Edits to a minibinder against ubiquitin conjugating enzyme E2 A

The target is ubiquitin conjugating enzyme E2 A: YYRPLLIGEKRKRGTFKLTIEFTEEYPNKPPTVRFVSKMFHPNVYADGSICLDILQNRWSPTYDVSSILTSIQSLLDEPNPNSPANSQAAQLYQENKREYEKRVSAIVEQSWRDC

The starting binder, which serves as the first baseline: EFLKLLAKIGLSGVRIELELDDSGTPVTVTVTRIVEDEDGNEVERKSTYDARDDFPDDPAAFERFLRALQ

In silico complex, binder last:
């Protein structure tokens, strides 16, 4: 995968947590996927929910965890302007990429202290 | 493929927590399952695995690990 998905131009070693919860309706319905760690991304809601089509109306029972993770990695690397879940992040990504990356780096640094 | 297999082994009540590095690659996998003890009570069981060598592109390895949880 292409570095750096969450940090932009400066690489700092950070980790973040993602939860996948399966219900009785799986695989006919998608699992619930949520970031536990605080995120700053145009398509991630404040509660950690992800605005991603394969987790919503584009779900297919043939998708697996690998497919879900691949799609999330692509979304983190390439925000979708048609699904703004965080308008502040979406605006910065489009209008001031440098400030966007600064905000992302601060979130990664905060994850170190909160762990 | 391994989600199809997960469905076969009954994933209801399963929660997978992934710790990802800054490239989005899984580092740690924690599986929480609700299991039934000898008295019929539902209890949570957690298992933590190193994902760096075991899971990223190998659904058969993930399947074997999930079968071991049963």
């Amino acid at each position: 995968y292409y570095r750096p998905l969450l940090i932009g131009e400066k690489r700092k070693r950070g980790t973040f947590k993602l939860t996948i919860e399966f219900t009785e309706e799986y695989p006919n319905k998608p699992p619930t996927v949520r970031f536990v760690s605080k995120m700053f991304h145009p398509n991630v809601y404040a509660d950690g929910s992800i605005c991603l089509d394969i987790l919503q109306n584009r779900w297919s029972p043939t998708y697996d965890v690998s497919s879900i993770l691949t799609s999330i990695q692509s979304l983190l690397d390439e925000p979708n302007p048609n699904s703004p879940a965080n308008s502040q992040a979406a605006q910065l990504y489009q209008e001031n990429k440098r400030e966007y990356e600064k905000r992302v780096s601060a979130i990664v640094e905060q994850s170190w202290r909160d762990c | 493929e391994f989600l199809k297999l997960l469905a076969k082994i009954g994933l209801s009540g399963v929660r997978i927590e992934l710790e990802l590095d800054d490239s989005g690659t899984p580092v740690t996998v924690t599986v929480t399952r609700i299991v039934e003890d000898e008295d019929g009570n539902e209890v949570e069981r957690k298992s933590t695995y190193d994902a760096r060598d075991d899971f990223p592109d190998d659904p058969a390895a993930f399947e074997r690990f999930l079968r071991a949880l049963q």

All structures and binding outcomes here are predicted by computation, and none has been measured.

If Val14Glu and Ile16Phe are made in the binder, binding is predicted to be poorer. Both positions lie in the first strand, where Val14 forms a backbone hydrogen bond with target Phe22, and Ile16 bonds to the backbone of target Ile20 while resting against Phe22. The variant cannot be placed reliably, so either the added charge or the bulkier ring could be responsible. The baseline stays.

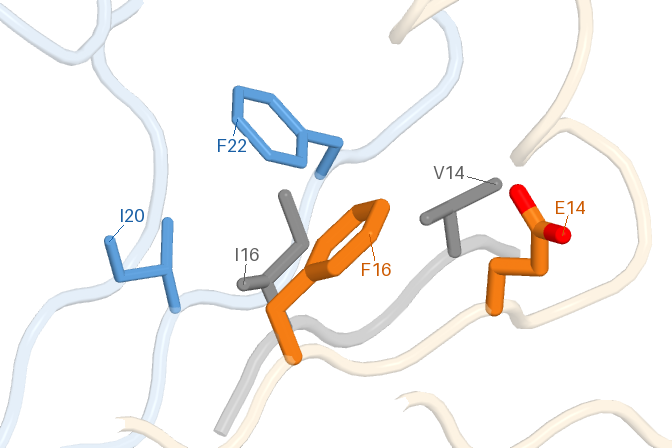
Ile16Phe and Val14Glu near target Ile20 and Phe22, with old side chains gray, new ones orange and target residues blue. In every panel, a dashed line is a polar contact in that particular model; the text goes by what most predictions agree on, which may be fewer bonds.

Per the model, binding after Val14Ala and Ser47Ala moves upward. Ala14 keeps the backbone bond to target Phe22, and position 47, in the third strand, has no lasting target contact before or after. Binder Ser12 and Gly13 gain hydrogen bonds to the backbone of target Thr23, which may secure this end of the strand. Both edits enter the baseline.

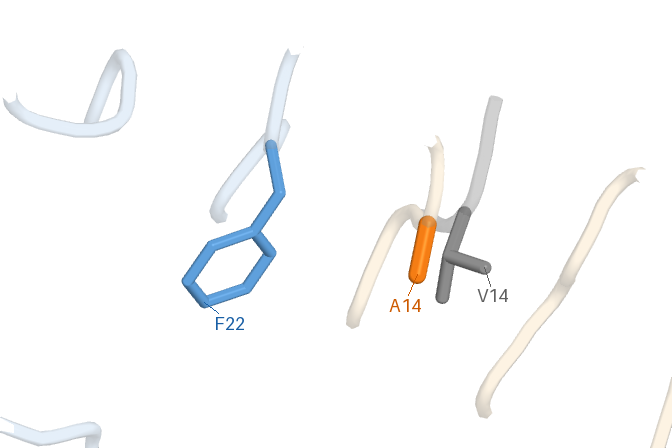
Val14Ala beside target Phe22.

The Lys4Glu, Ser12Ala and Asp22Gly variant is predicted to bind better. Position 4, in the first helix, gives up marginal contact with target Asp64 and Ser66. In the loops, Ala12 rests against target Glu24 in place of serine's hydrogen bonds, and Gly22 loses aspartate's backbone bond to target Gly14. Binder Gly24 also loses its bond to target Gln73. These losses do not explain the gain, but all three edits carry forward.

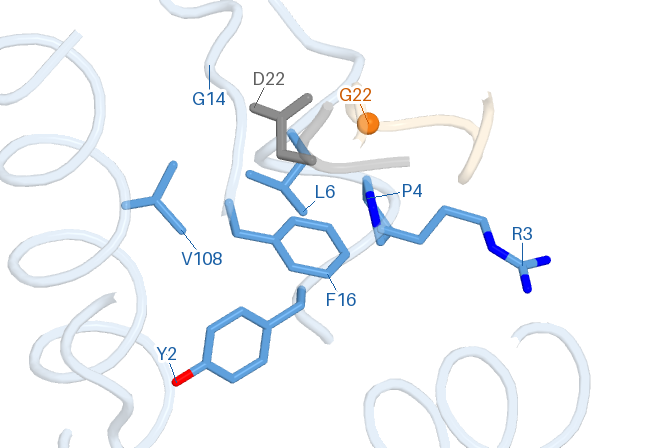
Asp22Gly with target Arg3, Leu6 and Gly14 among the surrounding residues.

With Arg15Leu and Leu20Arg, the predicted verdict is much worsened binding. In the baseline strand, Arg15 forms a salt bridge with target Glu21, and Leu20 lies against target Phe16 and Leu69. The edits remove a charge pair and bring a charge to a hydrophobic surface, either of which could hurt. No dependable complex emerges, and both are dropped.

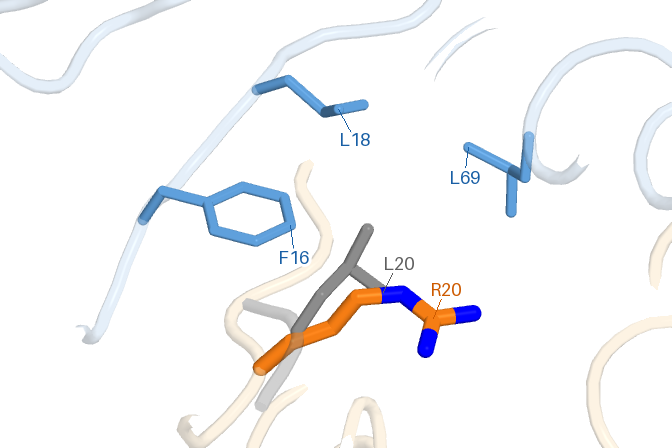
Leu20Arg with target Phe16, Leu18 and Leu69.

If Ala7Ser and Glu17Asp are made, binding is expected to improve. Position 7, in the first helix, has no stable target contact in either form. In the strand, Glu17 lies against target Thr19, whereas the shorter Asp17 only grazes target Leu18 and Thr19. The contacts offer no clear reason for the improvement. This design becomes the baseline.

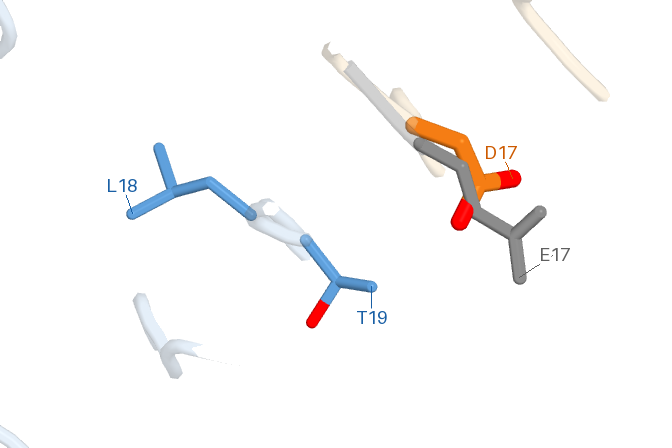
Glu17Asp beside target Leu18 and Thr19.

Modelled binding after Leu11Val and Leu18Arg moves sharply downward. Binder Leu11, in the loop before the strand, sits against target Phe22 and Tyr26. Binder Leu18 pairs its backbone with the target's own Leu18 and nestles among target Leu18, Ile20 and Leu69. Burying arginine there is plausibly costly, although the variant's placement is too uncertain to show it. Neither edit is kept.

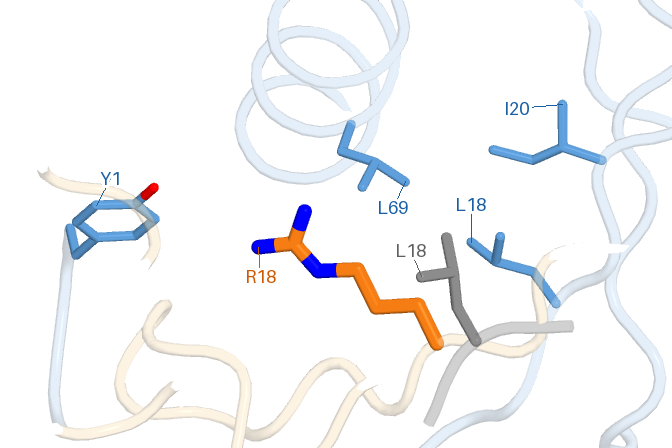
Leu18Arg with target Leu18, Ile20 and Leu69.

The Ala14Arg and Glu19Ile variant is predicted to bind far worse. Arg14 retains the backbone bond to target Phe22. Glu19 lies against target Thr15 and Lys17, while Ile19 keeps only Lys17 and cannot complement its charge. Binder Leu18 also loses target Ile20, though Gly22 gains a backbone bond to target Gly14. These modest shifts do not fully account for so large a drop. The baseline holds.

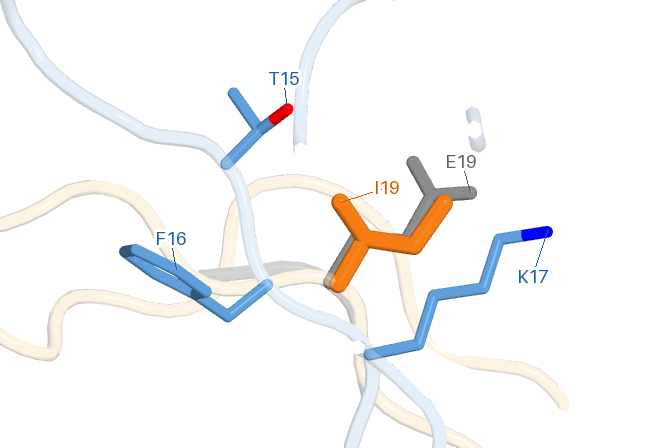
Glu19Ile with target Thr15, Phe16 and Lys17.

For Ala12Phe, Gly13Met, Leu18Phe and Leu20Phe, the computed verdict is greatly worsened binding. Baseline Ala12 rests on target Glu24, Gly13 bonds to the backbone of target Phe22 and Thr23, and the two leucines pair with target Leu18 and Phe16, respectively. Every edit adds bulk along this close pairing, so crowding is a reasonable guess, but the model finds no convincing arrangement. All are discarded.

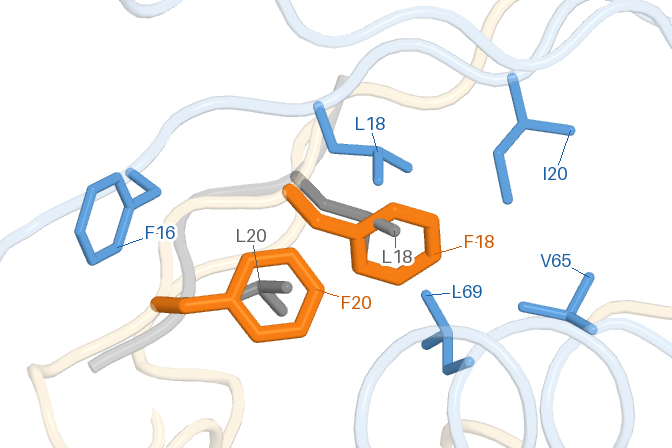
Leu18Phe and Leu20Phe with target Phe16, Leu18, Ile20, Val65 and Leu69.

If Leu3Gln, Glu19Thr, Leu20Phe and Gly22Asn are made, binding is expected to be much poorer. Gln3, in the first helix, still meets target Ser66, while Thr19 loosens glutamate's contact with target Thr15 and Lys17. Phe20 keeps its backbone bond and adds contact with target Leu18, and Asn22 gains hydrogen bonds to target Gly14. The added contacts may fail to offset losing the helix leucine or the acid. The baseline is unchanged.

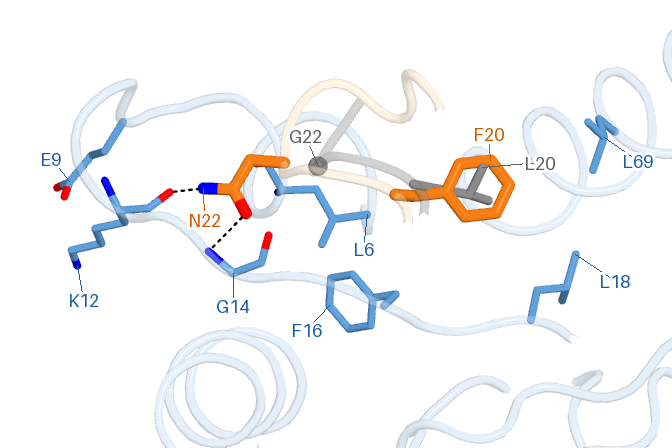
Gly22Asn and Leu20Phe with target Leu6, Gly14, Phe16 and Leu18.

According to the model, Leu11Met with Leu18Glu sends binding far downward. Methionine preserves the nonpolar character of the residue facing target Phe22 and Tyr26, but glutamate puts an acid where leucine meets target Leu18, Ile20 and Leu69. The complex cannot be modelled with confidence. Together with the arginine design, this suggests that position 18 tolerates neither charge. Both edits are left behind.

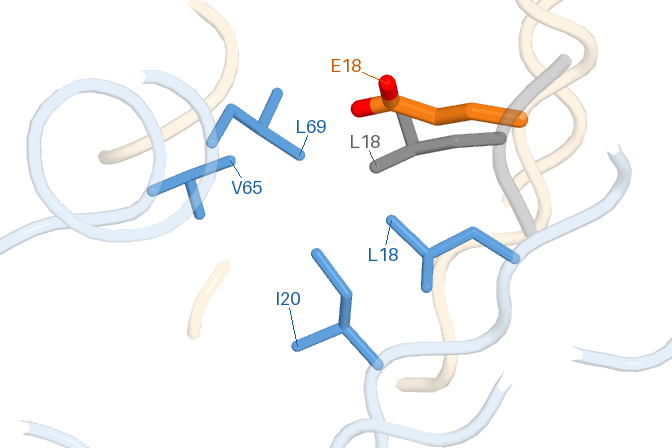
Leu18Glu with target Leu18, Ile20, Val65 and Leu69.

The Leu11Val and Ala14Glu variant is predicted to bind about equally well. The shorter Val11 only skims target Phe22 and Tyr26, and Glu14 preserves the backbone bond to Phe22. Binder Gly13 loses its bond to target Thr23, while the first helix gains contacts with target Val65, Ser66 and Thr70, perhaps compensating. The baseline stays. Since both residues are tolerated here, their earlier partners, Leu18Arg and Ile16Phe, look the likelier causes of those earlier declines.

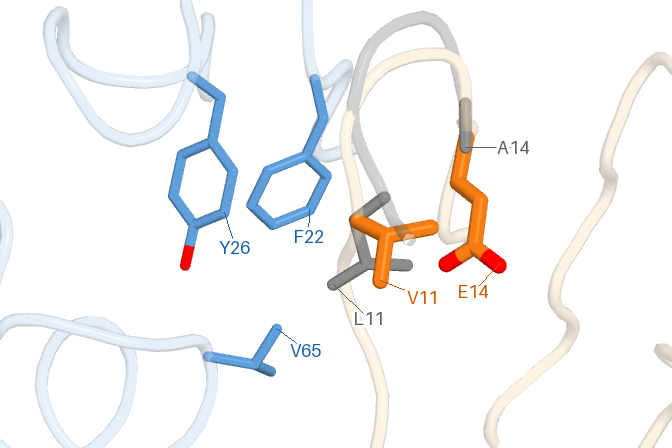
Ala14Glu and Leu11Val with target Phe22, Tyr26 and Val65.

With Leu18Val and Gly22Ala, the predicted verdict is improved binding. Val18 gives up target Ile20 but keeps the backbone pairing and its contacts with target Leu18 and Leu69. Where Gly22 only brushes the surface, Ala22 hydrogen-bonds through its backbone to target Tyr2 and Thr15 and fits against Thr15 and Val108. Binder Leu6 and Ile16 also reach target Val65. Valine's preference for strands and a better-seated loop could both contribute, and the pair joins the baseline.

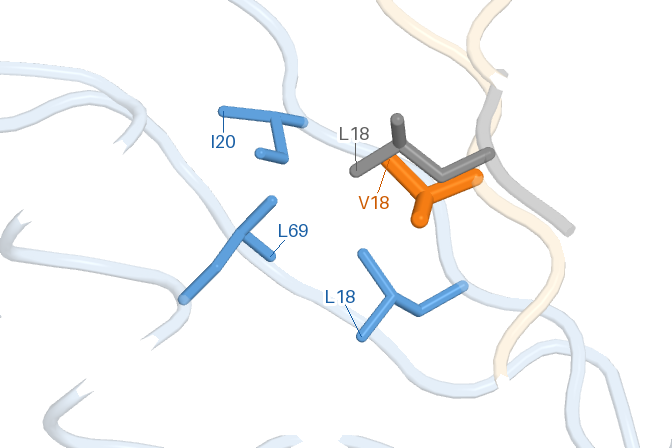
Leu18Val with target Leu18, Ile20 and Leu69.

If Ala22Gly, Ser23His, Thr25Arg and Phe62His are made, binding is expected to be comparable. Gly22 retains only the bond to target Thr15. In the same loop, His23 and Arg25 lose the hydrogen bonds their predecessors make to target Gln73, and Arg25 approaches the like charge of target Arg11. Position 62, in the second helix, has no lasting target contact either way. Why these losses cost so little is unclear, and the baseline remains.

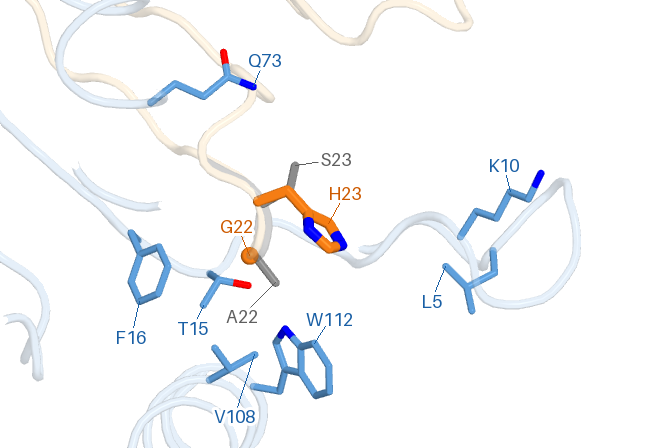
Ala22Gly and Ser23His with target Thr15, Phe16, Gln73 and Val108.

Computed binding after Ala14Arg, Glu19Arg, Asp21Gly and Ala22Tyr moves steeply downward. No trustworthy complex is obtained. Arg19 could repel target Lys17, the glutamate's neighbor, and Tyr22 may be too large for alanine's place by target Tyr2, Thr15 and Val108. Gly21 removes a loop acid lying loosely near target Lys12 and Arg13, and Arg14, at the position paired with target Phe22, adds further positive charge. None is retained.

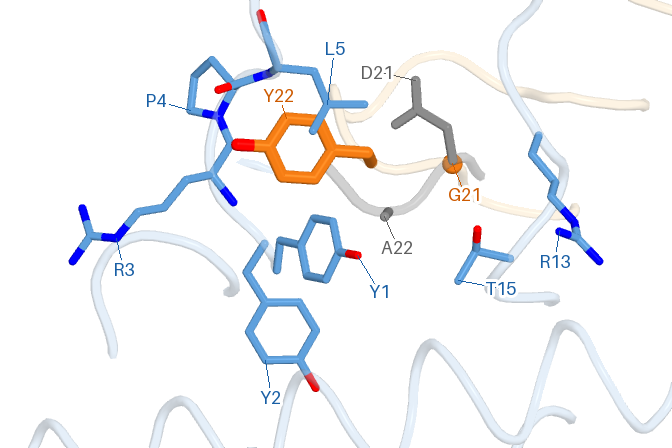
Ala22Tyr and Asp21Gly laid onto the earlier design's pose, with target Tyr2, Arg3, Arg13 and Thr15.

The Gly10Pro, Ser23Arg, Thr25Arg and Pro59Glu variant is predicted to bind better. Positions 10, in a loop, and 59, in the second helix, make no sustained target contact before or after. Both arginines forgo hydrogen bonds to target Gln73, with Arg23 lying against target Arg3 and Arg25 just reaching target Lys12 and Gln73. Binder Ala22 settles against target Tyr2, while Arg15 loses its salt bridge. Proline might stiffen its loop, but the contacts leave the cause open. All four edits are adopted.

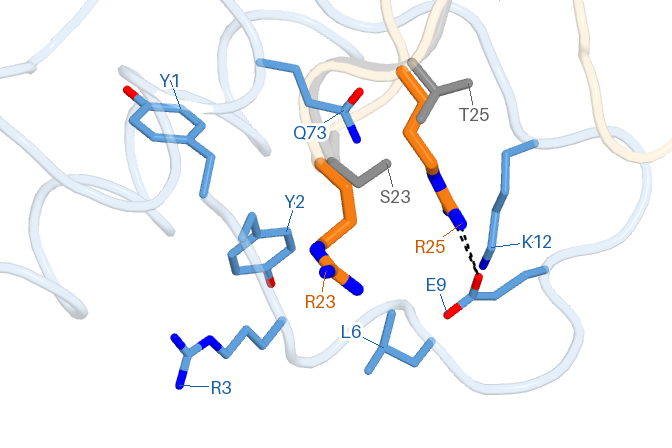
Ser23Arg and Thr25Arg with target Tyr2, Arg3, Lys12 and Gln73.

For Val18Trp and Leu20Trp, the modelled verdict is severely worsened binding. Trp18 keeps its backbone bond and target Leu69 but loses side-chain contact with target Leu18. Trp20 adds target Phe16 and Lys17 to leucine's partners, Leu18 and Phe35, yet loses the backbone bond to target Thr15. Binder Ala22 leaves target Tyr2, and Leu6 leaves target Val65. The large rings seem to disturb the fit around them, and the baseline stands.

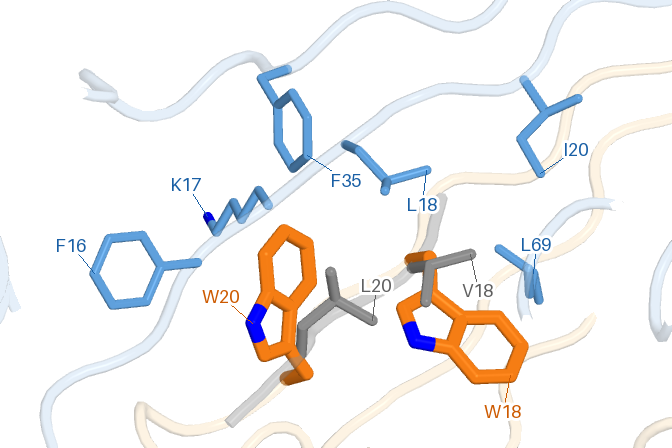
Leu20Trp and Val18Trp with target Phe16, Lys17, Leu18, Phe35 and Leu69.

If Asp17Glu and Ala22Gly are made, binding is expected to be poorer. Glu17 grazes target Leu18 and Thr19 just as aspartate does. Gly22 loses alanine's hydrogen bonds and its fit against target Tyr2, Thr15 and Val108, and binder Leu20 loses target Phe35. A looser loop is a plausible cause, though Gly22 was tolerated alongside other loop edits, and reversing Glu17Asp may also matter. Both edits are set aside.

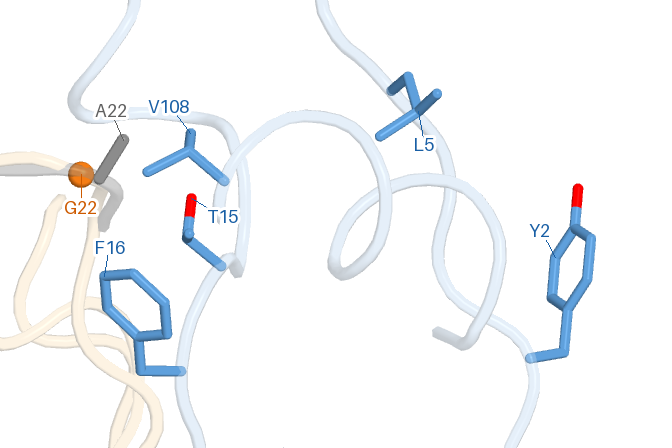
Ala22Gly with target Tyr2, Thr15, Phe16 and Val108.

Per the model, binding after Leu11Ile, Val18Ala and Leu20Ala moves far downward. Ile11 still meets target Phe22 and Tyr26, but Ala18 no longer reaches target Leu69, and Ala20 loses target Leu18, Phe35 and the backbone bond to Thr15. The binder shifts, and its Gly13 loses the bond to target Phe22. Alanines probably leave this hydrophobic surface underfilled. The baseline is kept.

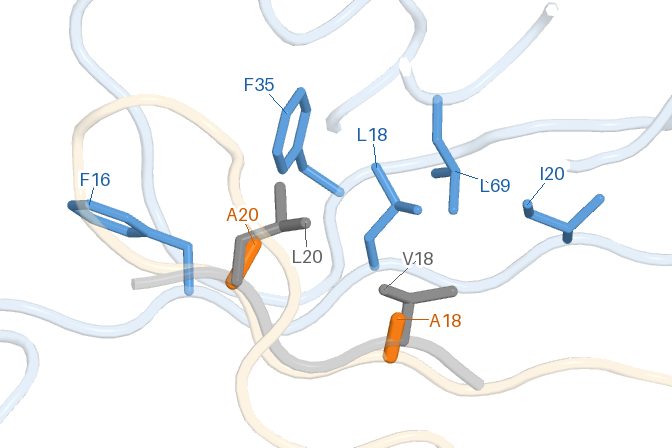
Leu20Ala and Val18Ala with target Phe16, Leu18, Ile20, Phe35 and Leu69.

The best design overall is the baseline reached with Gly10Pro, Ser23Arg, Thr25Arg and Pro59Glu. It is predicted to bind far better than the start, with a confidently modelled interface.

Its sequence: EFLELLSKIPLAGARIDVELDARGRPVTVTVTRIVEDEDGNEVERKATYDARDDFPDDEAAFERFLRALQ

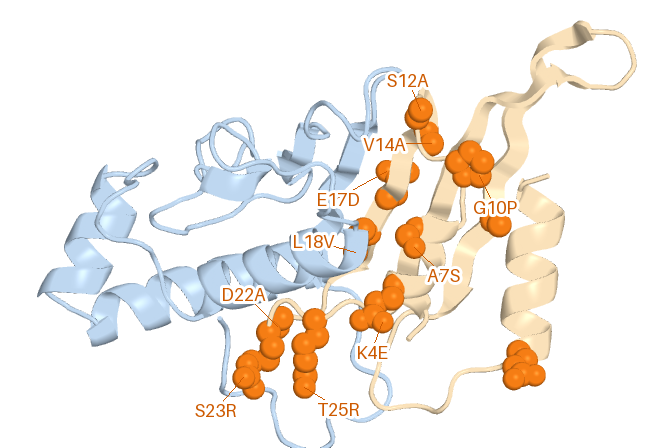
The whole final complex, with the target pale blue, the binder pale orange and side chains that differ from the start as orange spheres.

The predictions favor a binder strand, from Gly13 to Leu20, that pairs its backbone with the target between Thr15 and Thr23 and presents medium-sized aliphatic side chains. Binder Ile16 covers target Phe22 and Val65, Val18 covers target Leu18 and Leu69, and Leu20 covers target Leu18 and Phe35. Designs with aromatic rings at these positions, or with charges or alanines at 18 and 20, all fare worse in the model, although the edits always came in combination.

Around that strand, the predictions favor leucines at binder positions 3 and 6 against the target helix bearing Val65 and Leu69, an aliphatic residue at 11 against target Phe22 and Tyr26, and small residues at 12 to 14. Glu19 beside target Lys17 is worth keeping, and alanine at 22 suits the site by target Tyr2, Thr15 and Val108. Arginine at 14 appears only in much poorer designs and is best avoided. The salt bridge to target Glu21 and the hydrogen bonds to target Gln73 appear dispensable, so the predictions put backbone pairing and a well-sized hydrophobic fit ahead of added polar contacts.